# A nanobody against a Psychrobacter ADP-ribosyl-(dinitrogen reductase) hydrolase

A lysine projects from a helix on the target, and in the starting model the nanobody surrounds it with aromatic, polar and acidic side chains. The target is ADP-ribosyl-(dinitrogen reductase) hydrolase from Psychrobacter, possibly just one domain of it. All structures here are models, and every effect on binding is inferred by computation rather than observed.

Target sequence: MIDEHPITKKLVISEKIADKLKLKPGHQVSKTEIAQCFGNNNNTFLIDKRDRHASTPPTKWFVGETDAGRLIKVCFIEYKGLFYIRTAYEANETEIRIFNRNS

Starting nanobody: QVQLQESGGGLVQAGGSLRLSCAVSGISVSSFDTYWYRQAPGKQRELVAIIIPSGKANYADSAKGRFTISRDNTKNTVYLQMDNLKPEDTAVYYCNADIDFDEYWGQGTQVTVSS

Folding the sequences together gives this model.
């Protein structure tokens, strides 16, 4: 029996993104860990400037902490109550500093 | 403008080898992740291999030990060396780039492995 975090139902991860999270070196982050990052976050998100075409809705990001203490940068689009994941990976020191400074 | 073009596909007997090329224009191949995908008729597209800017690579289980992804920065080209090919490797192979959340795809190159 799998005990799902309530936020897991709001996460949309396409097959392309799931492949990235499975196989891209340094991007091994599970859906459960992403859900934990959202659940442990106090709704503080920044706009991701790497979105060169300024998607609508815009790509947002944050640094979240998993239950095990991993610090993960999560990039997503929020649309109609769902979180469409674009990438997730362990945050580097610069990203942590930027997020903490602007949150 | 970023463009990707695959080449190197063809017909090959089982056990043979092919080298696919993904020529990139508009941006340096060392600046972004490059993926090889494949899609067989009637099946879902599947990831085969990835190479990232550092040069590190990873492979789907179906490709490990037989396929090698590599990059030539001088020619601005990513390669997929496919060895010990099997009929189940028959598919259209696509290169794909993910550049700051913009996705670019080539038109694909057909690989057909006869038994």
């Amino acid at each position: 029996m799998i005990d799902e975090h309530p936020i897991t139902k709001k996460l949309v991860i396409s097959e392309k993104i799931a492949d990235k999270l499975k196989l891209k070196p340094g991007h091994q982050v599970s859906k459960t860990e992403i859900a934990q990052c959202f659940g442990n976050n106090n709704n503080t998100f920044l706009i991701d400037k790497r979105d060169r075409h300024a998607s609508t809705p815009p790509t947002k990001w944050f640094v979240g902490e998993t239950d095990a203490g991993r610090l993960i940068k999560v990039c997503f689009i929020e649309y109609k109550g769902l979180f469409y994941i674009r990438t997730a990976y362990e945050a580097n020191e610069t990203e942590i500093r930027i997020f903490n400074r602007n949150s | 403008q970023v463009q990707l073009q695959e080449s190197g596909g063809g017909l090959v007997q089982a056990g043979g080898s092919l080298r696919l090329s993904c020529a990139v224009s508009g941006i340096s191949v060392s600046s972004f992740d490059t993926y090889w995908y494949r899609q067989a008729p009637g099946k879902q597209r599947e990831l085969v291999a990835i190479i990232i800017p550092s040069g590190k690579a990873n492979y789907a289980d179906s490709a490990k030990g037989r396929f090698t992804i590599s990059r030539d920065n001088t020619k601005n080209t990513v390669y997929l060396q496919m060895d010990n090919l099997k009929p189940e490797d028959t598919a259209v192979y696509y290169c794909n780039a993910d550049i700051d959340f913009d996705e670019y795809w080539g038109q694909g190159t057909q690989v057909t492995v006869s038994s």

Numbering runs sequentially along each chain and follows no antibody scheme. The helical lysine is the target's Lys16, with Asp19, Lys20 and Leu23 further along and Lys24 and Pro25 in the following loop. The nanobody's CDR3 reaches a second patch, where the target's loop from Asp48 to His53 lies near Thr59 and the strand residues Cys75, Arg86 and Thr87. Each step mutates the parent sequence, meaning the best nanobody so far, and is compared with it.

## CDR3 and its surroundings

Step 1 combines Y35H, N58T, F101Y and D102G, and predicted affinity falls sharply. In the parent, Asn58 hydrogen-bonds to the backbone of the target's Leu23, and Phe101 lies against the strand patch, while Tyr35 and Asp102 only graze the target. The variant cannot be placed with confidence. Disturbing either of the first two is a plausible cause, but no mutation is isolated.

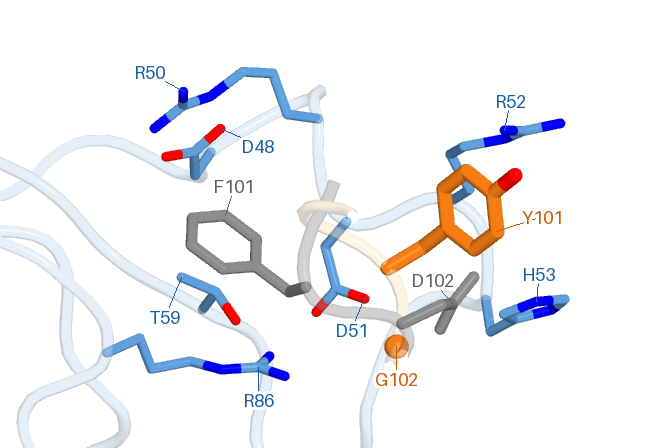
F101Y and D102G laid onto the parent's pose near target Asp48, Arg52, His53 and Arg86, with old side chains gray, new ones orange and target residues blue. Dashes in these pictures mark polar contacts in a single prediction; only those that persist from model to model count as bonds in the text.

With E103D in step 2, the modelled interaction gets stronger. The shorter acid keeps its contact and salt bridge with the target's Lys16, and nanobody Asp100 gains a salt bridge to the target's Arg52. Holding Lys16 on a shorter tether may settle CDR3 in a better position. This variant becomes the parent sequence.

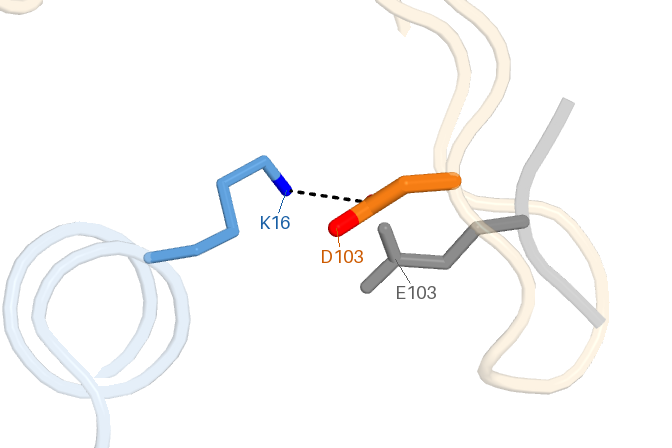
E103D beside target Lys16.

Step 3, D100P, is predicted to be severely damaging. Asp100 lies against the target's Arg52 and pairs with its charge, whereas the proline variant has no reliable binding mode. Proline removes the charge, but it also restricts the backbone, which may matter more in the middle of this loop.

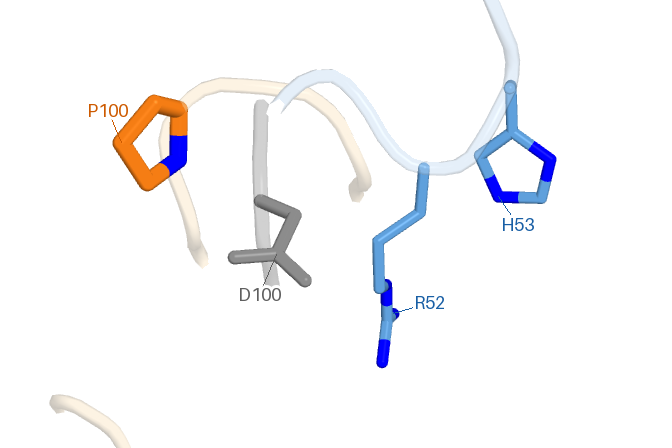
D100P with target Arg52 and His53.

Step 4 brings I52R, Y59L, N96P and F101H, and predicted binding is far weaker, with no dependable model of the complex. Arginine puts a positive charge where Ile52 meets the target's Lys24, proline cannot reproduce Asn96's hydrogen bond to Lys16, and histidine offers the strand patch a smaller, more polar ring. Any of these could contribute; nanobody Tyr59 is only marginally involved in the interface.

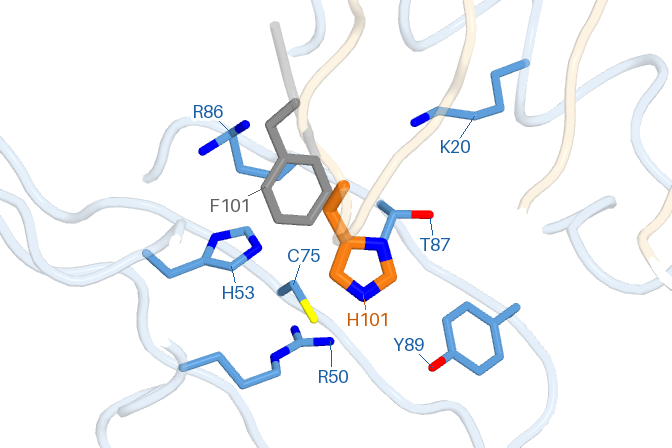
F101H among target residues including His53, Cys75, Arg86 and Thr87.

F101W alone, in step 5, leaves predicted affinity about the same. Like phenylalanine, tryptophan contacts the target's His53, Thr59, Cys75, Arg86 and Thr87 and makes a backbone hydrogen bond to Arg86. The larger ring fits but finds no new partner, and the parent keeps Phe101.

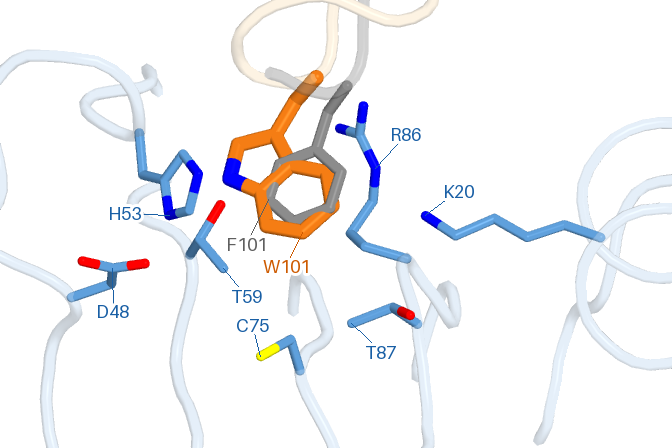
F101W with target His53, Thr59, Cys75, Arg86 and Thr87.

Step 6 moves to CDR1 with I27V, which is predicted to be tolerated, without benefit. Ile27 just brushes the target's Arg52, and valine has no consistent contact, so that touch probably contributes little. Isoleucine stays.

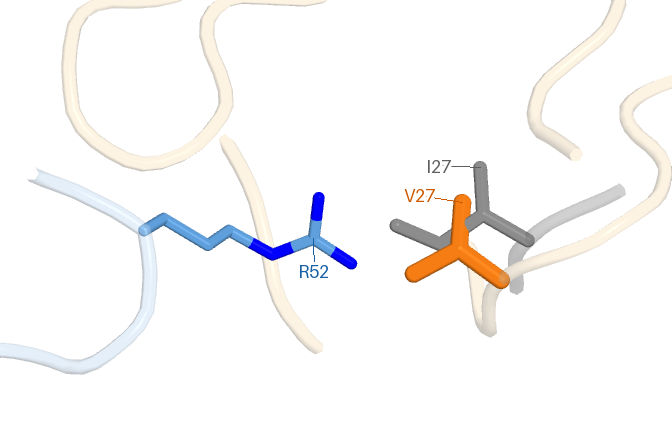
I27V near target Arg52.

In step 7, D102E makes no real difference to predicted binding. Asp102 has no persistent partner, and the longer glutamate only skims the target's Arg86, without a salt bridge. The mutation is not kept.

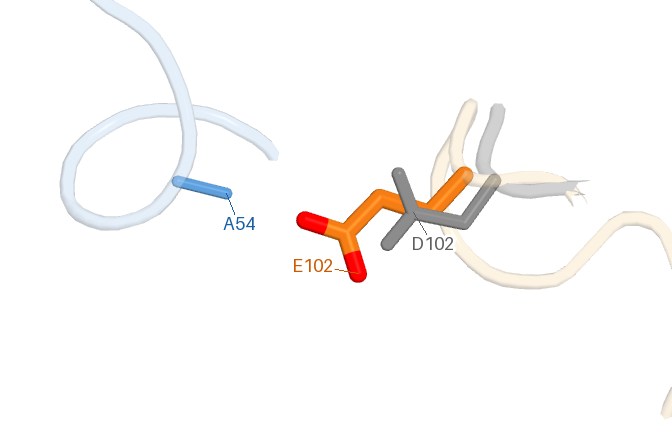
D102E near target Ala54.

Predicted affinity is much lower in step 8, which joins T34M, I99V, F101Y and D103E. The complex is too uncertain to read new contacts from. Thr34 and Ile99 have little or no contact in the parent, D103E undoes the earlier gain at the target's Lys16, and tyrosine adds a hydroxyl to the ring facing the strand patch. Tyr101 also appears in step 1, which makes it a suspect, though it is never tested alone.

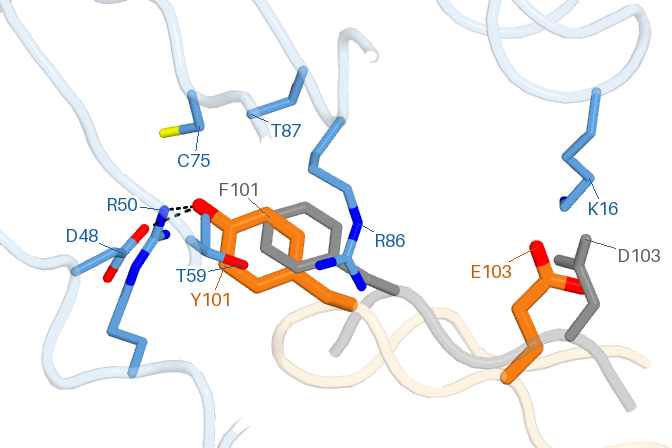
F101Y and D103E with target residues including Lys16, Cys75, Arg86 and Thr87.

## CDR2 and the turn from Leu23 to Pro25

Step 9 is A57I, and the modelled interaction is essentially unchanged. Neither alanine nor isoleucine holds a contact with the target, so the added bulk apparently has nothing to work against. The parent sequence stands.

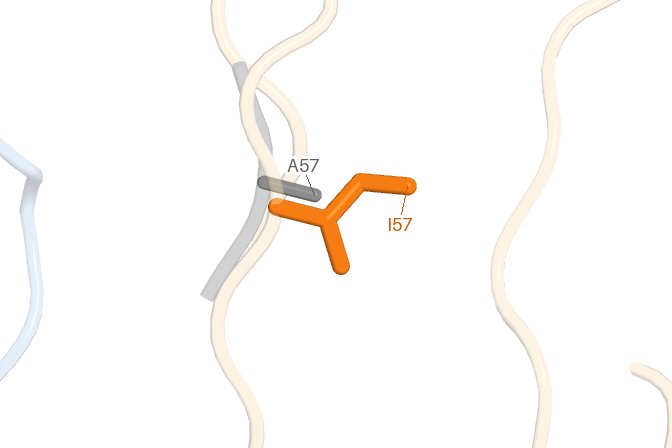
A57I, with no target residue close enough to be drawn.

A57T, in step 10, is also predicted to be neutral. Threonine comes just within reach of the target's Pro25, which alanine does not, but so faint a contact seems to count for little. It is not carried forward.

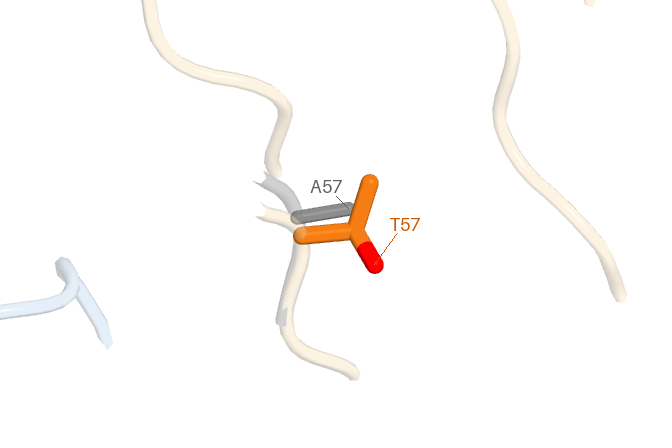
A57T, with no target residue near enough to show.

After I52Y in step 11, predicted affinity falls steeply. Ile52 rests against the target's Lys24 and Pro25, and with tyrosine the nanobody finds no convincing placement. A compact aliphatic group suits the proline ring and the hydrocarbon stem of lysine, and a long, rigid aromatic may not fit the same space.

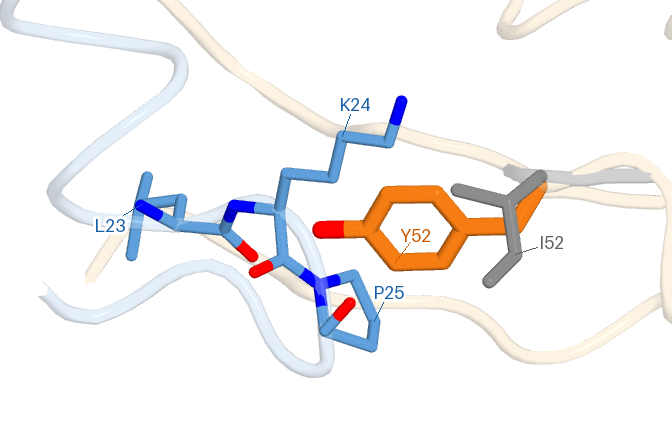
I52Y laid onto the parent's pose beside target Leu23, Lys24 and Pro25.

For K56R in step 12, predicted affinity holds level. Both side chains lean on the target's Pro25, probably through their aliphatic stems, so the type of charged tip appears unimportant. Lysine is retained.

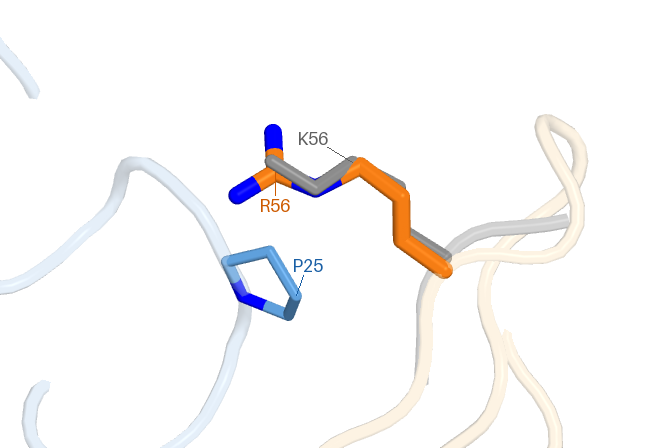
K56R against target Pro25.

Step 13, N58L, makes the modelled interaction far weaker, and the binding mode becomes uncertain. Asn58 both touches the target's Leu23 and hydrogen-bonds to its backbone. Leucine is similar in size but has no polar group, which suggests that the hydrogen bond is what matters here.

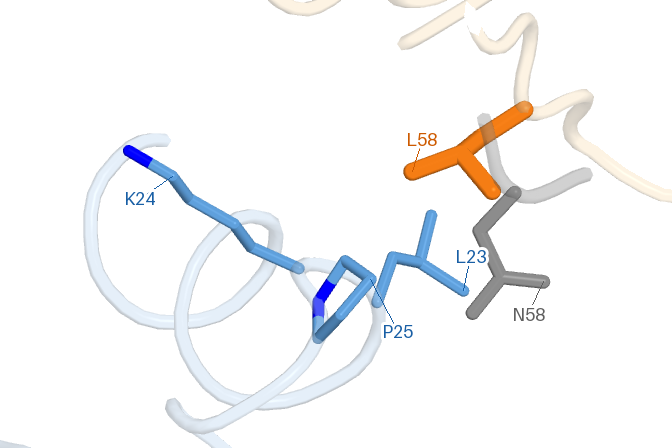
N58L with target Leu23, Lys24 and Pro25.

Together, D33I, I50Y, I52D and N58D in step 14 are predicted to be highly damaging. No trustworthy complex emerges. The set removes Asp33's salt bridge to the target's Lys24, replaces both isoleucines that cradle that lysine, and swaps the amide at 58 for a carboxylate that cannot donate a hydrogen bond. The individual costs cannot be separated.

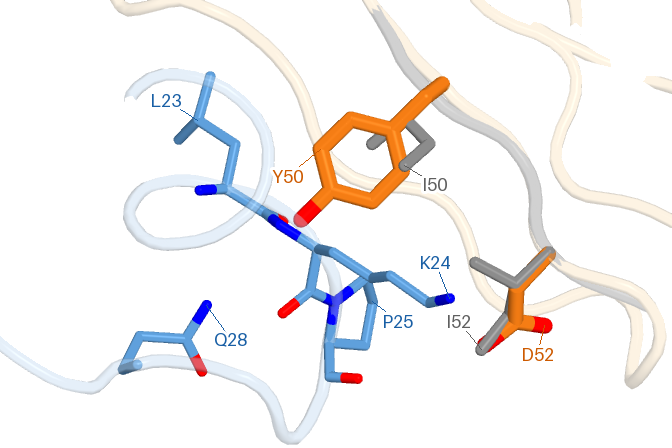
I50Y and I52D laid onto the parent's pose near target Leu23, Lys24, Pro25 and Gln28.

## CDR3 between the helix and the strands

Step 15 combines A57I, D98E, D100E and D102E, and predicted affinity rises. Glu98 keeps the salt bridge to the target's Lys20 and now also lies along its side chain. Glu102 gains contact and a hydrogen bond with the target's His53, while Ile57 merely grazes Pro25. Glu100 gives up the salt bridge to Arg52, so that pairing appears dispensable.

A57I and D102E were each neutral alone, so the gain probably comes from the other mutations or from the combination. All four enter the parent sequence.

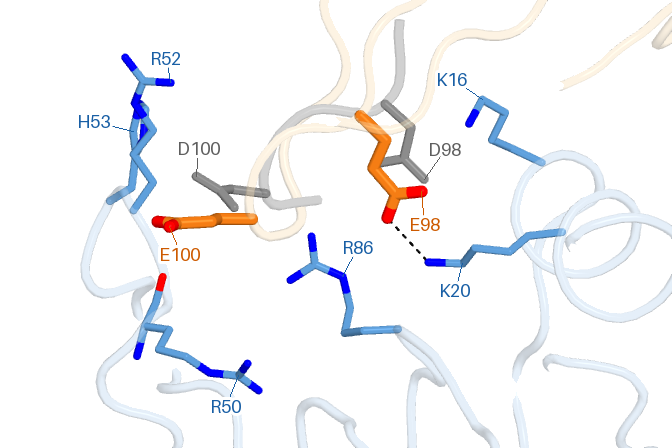
D98E and D100E with target residues including Lys20, Arg50 and Arg52.

Predicted binding is weaker in step 16, with Y35E, I57V, I99Y and F101W. Glu35 forms a salt bridge with the target's Lys20, and Trp101 adds contacts with Asp48 and Asp51. Nanobody Asp33 and Glu100 also gain salt bridges, to Lys20 and Arg52 respectively, and Leu47 gains a backbone hydrogen bond to Asp19.

Against that, Tyr99 meets the target's Arg52 more loosely than isoleucine does, Val57 stays peripheral, Tyr37 loses its hydrogen bond to Asp19, and Glu98 no longer lies along Lys20. Crowding acids around one lysine may be costly, but the contacts do not settle the cause. The variant is dropped.

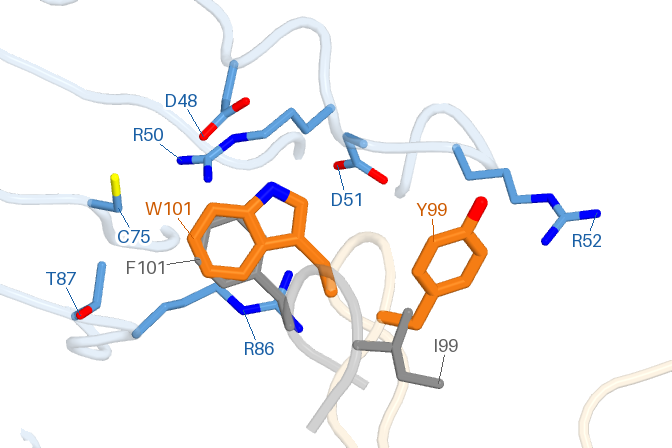
F101W and I99Y with target residues including Asp48, Asp51, Arg52 and Arg86.

Step 17 applies F101W alone to the same parent, and predicted affinity is higher. Tryptophan preserves phenylalanine's contacts with the target's Thr59, Cys75, Arg86 and Thr87, along with the backbone hydrogen bond to Arg86. It also reaches Asp51 and hydrogen-bonds to Asp48, presumably through the indole NH.

The same mutation was neutral in step 5, so the intervening changes may have positioned the ring to use that donor. The loss in step 16 therefore seems to arise from its companions. Trp101 is carried forward.

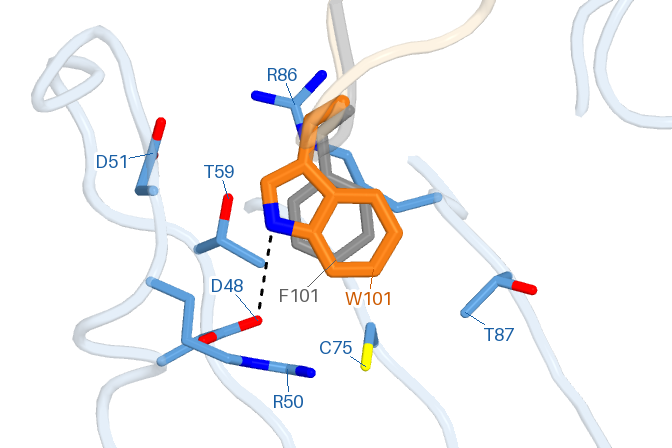
F101W with target Asp48, Asp51, Thr59, Cys75, Arg86 and Thr87.

With I57V, N96T, I99L and Y104M in step 18, the modelled interaction gets much weaker, leaving no credible arrangement of the two proteins. Of the replaced residues, only Asn96 makes a firm contact, its hydrogen bond to the target's Lys16. The shorter threonine may not reach, although the changes at 99 and 104 could equally reshape CDR3. The parent sequence is kept.

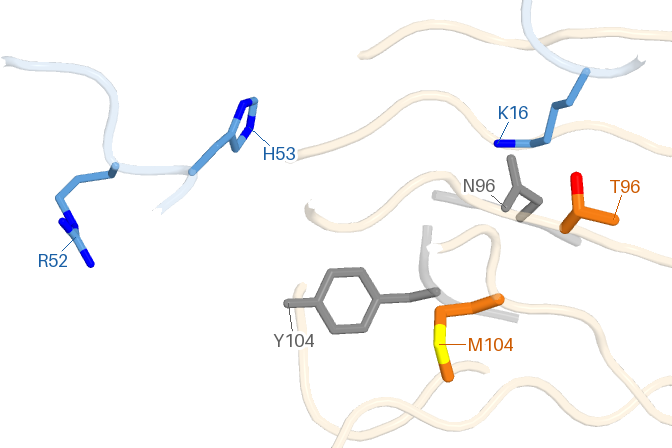
N96T and Y104M with target Lys16, Arg52 and His53.

## The interface as a whole

The best design comes from step 17 and carries A57I, D98E, D100E, F101W, D102E and E103D. Its predicted binding is far stronger than that of the starting nanobody, and the modelled interface is moderately confident.

Final nanobody: QVQLQESGGGLVQAGGSLRLSCAVSGISVSSFDTYWYRQAPGKQRELVAIIIPSGKINYADSAKGRFTISRDNTKNTVYLQMDNLKPEDTAVYYCNAEIEWEDYWGQGTQVTVSS

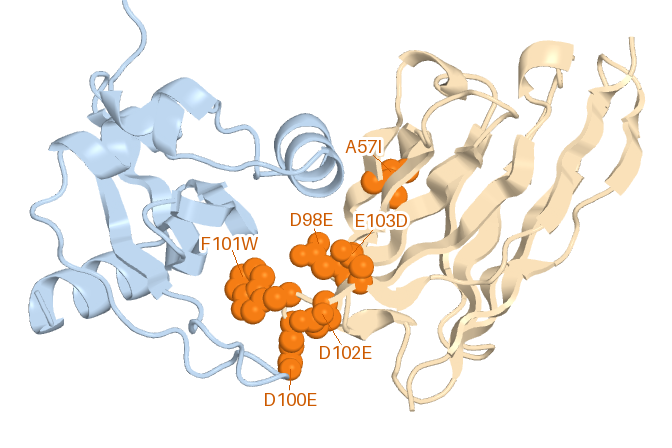
The final complex, with the target pale blue, the nanobody pale orange and side chains that differ from the start as orange spheres.

The predictions favor acids facing the target's lysines: Asp103 at Lys16, Glu98 at Lys20 and Asp33 at Lys24. Length matters, with aspartate preferred at 103 and glutamates at 98, 100 and 102 supported as part of a combination. Nanobody Tyr37, Asn96 and Trp105 complete the setting of Lys16, and Leu47 covers the target's Asp19 and Leu23.

At the strand patch, the models favor a large aromatic at 101, ideally tryptophan where it can hydrogen-bond to the target's Asp48. At the turn from Leu23 to Pro25, they favor keeping compact aliphatics at 50 and 52 and the hydrogen-bonding amide of Asn58. Nanobody positions 27, 56 and 57 accept the substitutions tried singly.

The predictions argue against proline at 100, tyrosine at 52 and leucine at 58. Tyrosine or histidine at 101 and replacements of Asn96 also look risky, though they appear only alongside other mutations. Extra salt bridges alone do not guarantee higher predicted affinity.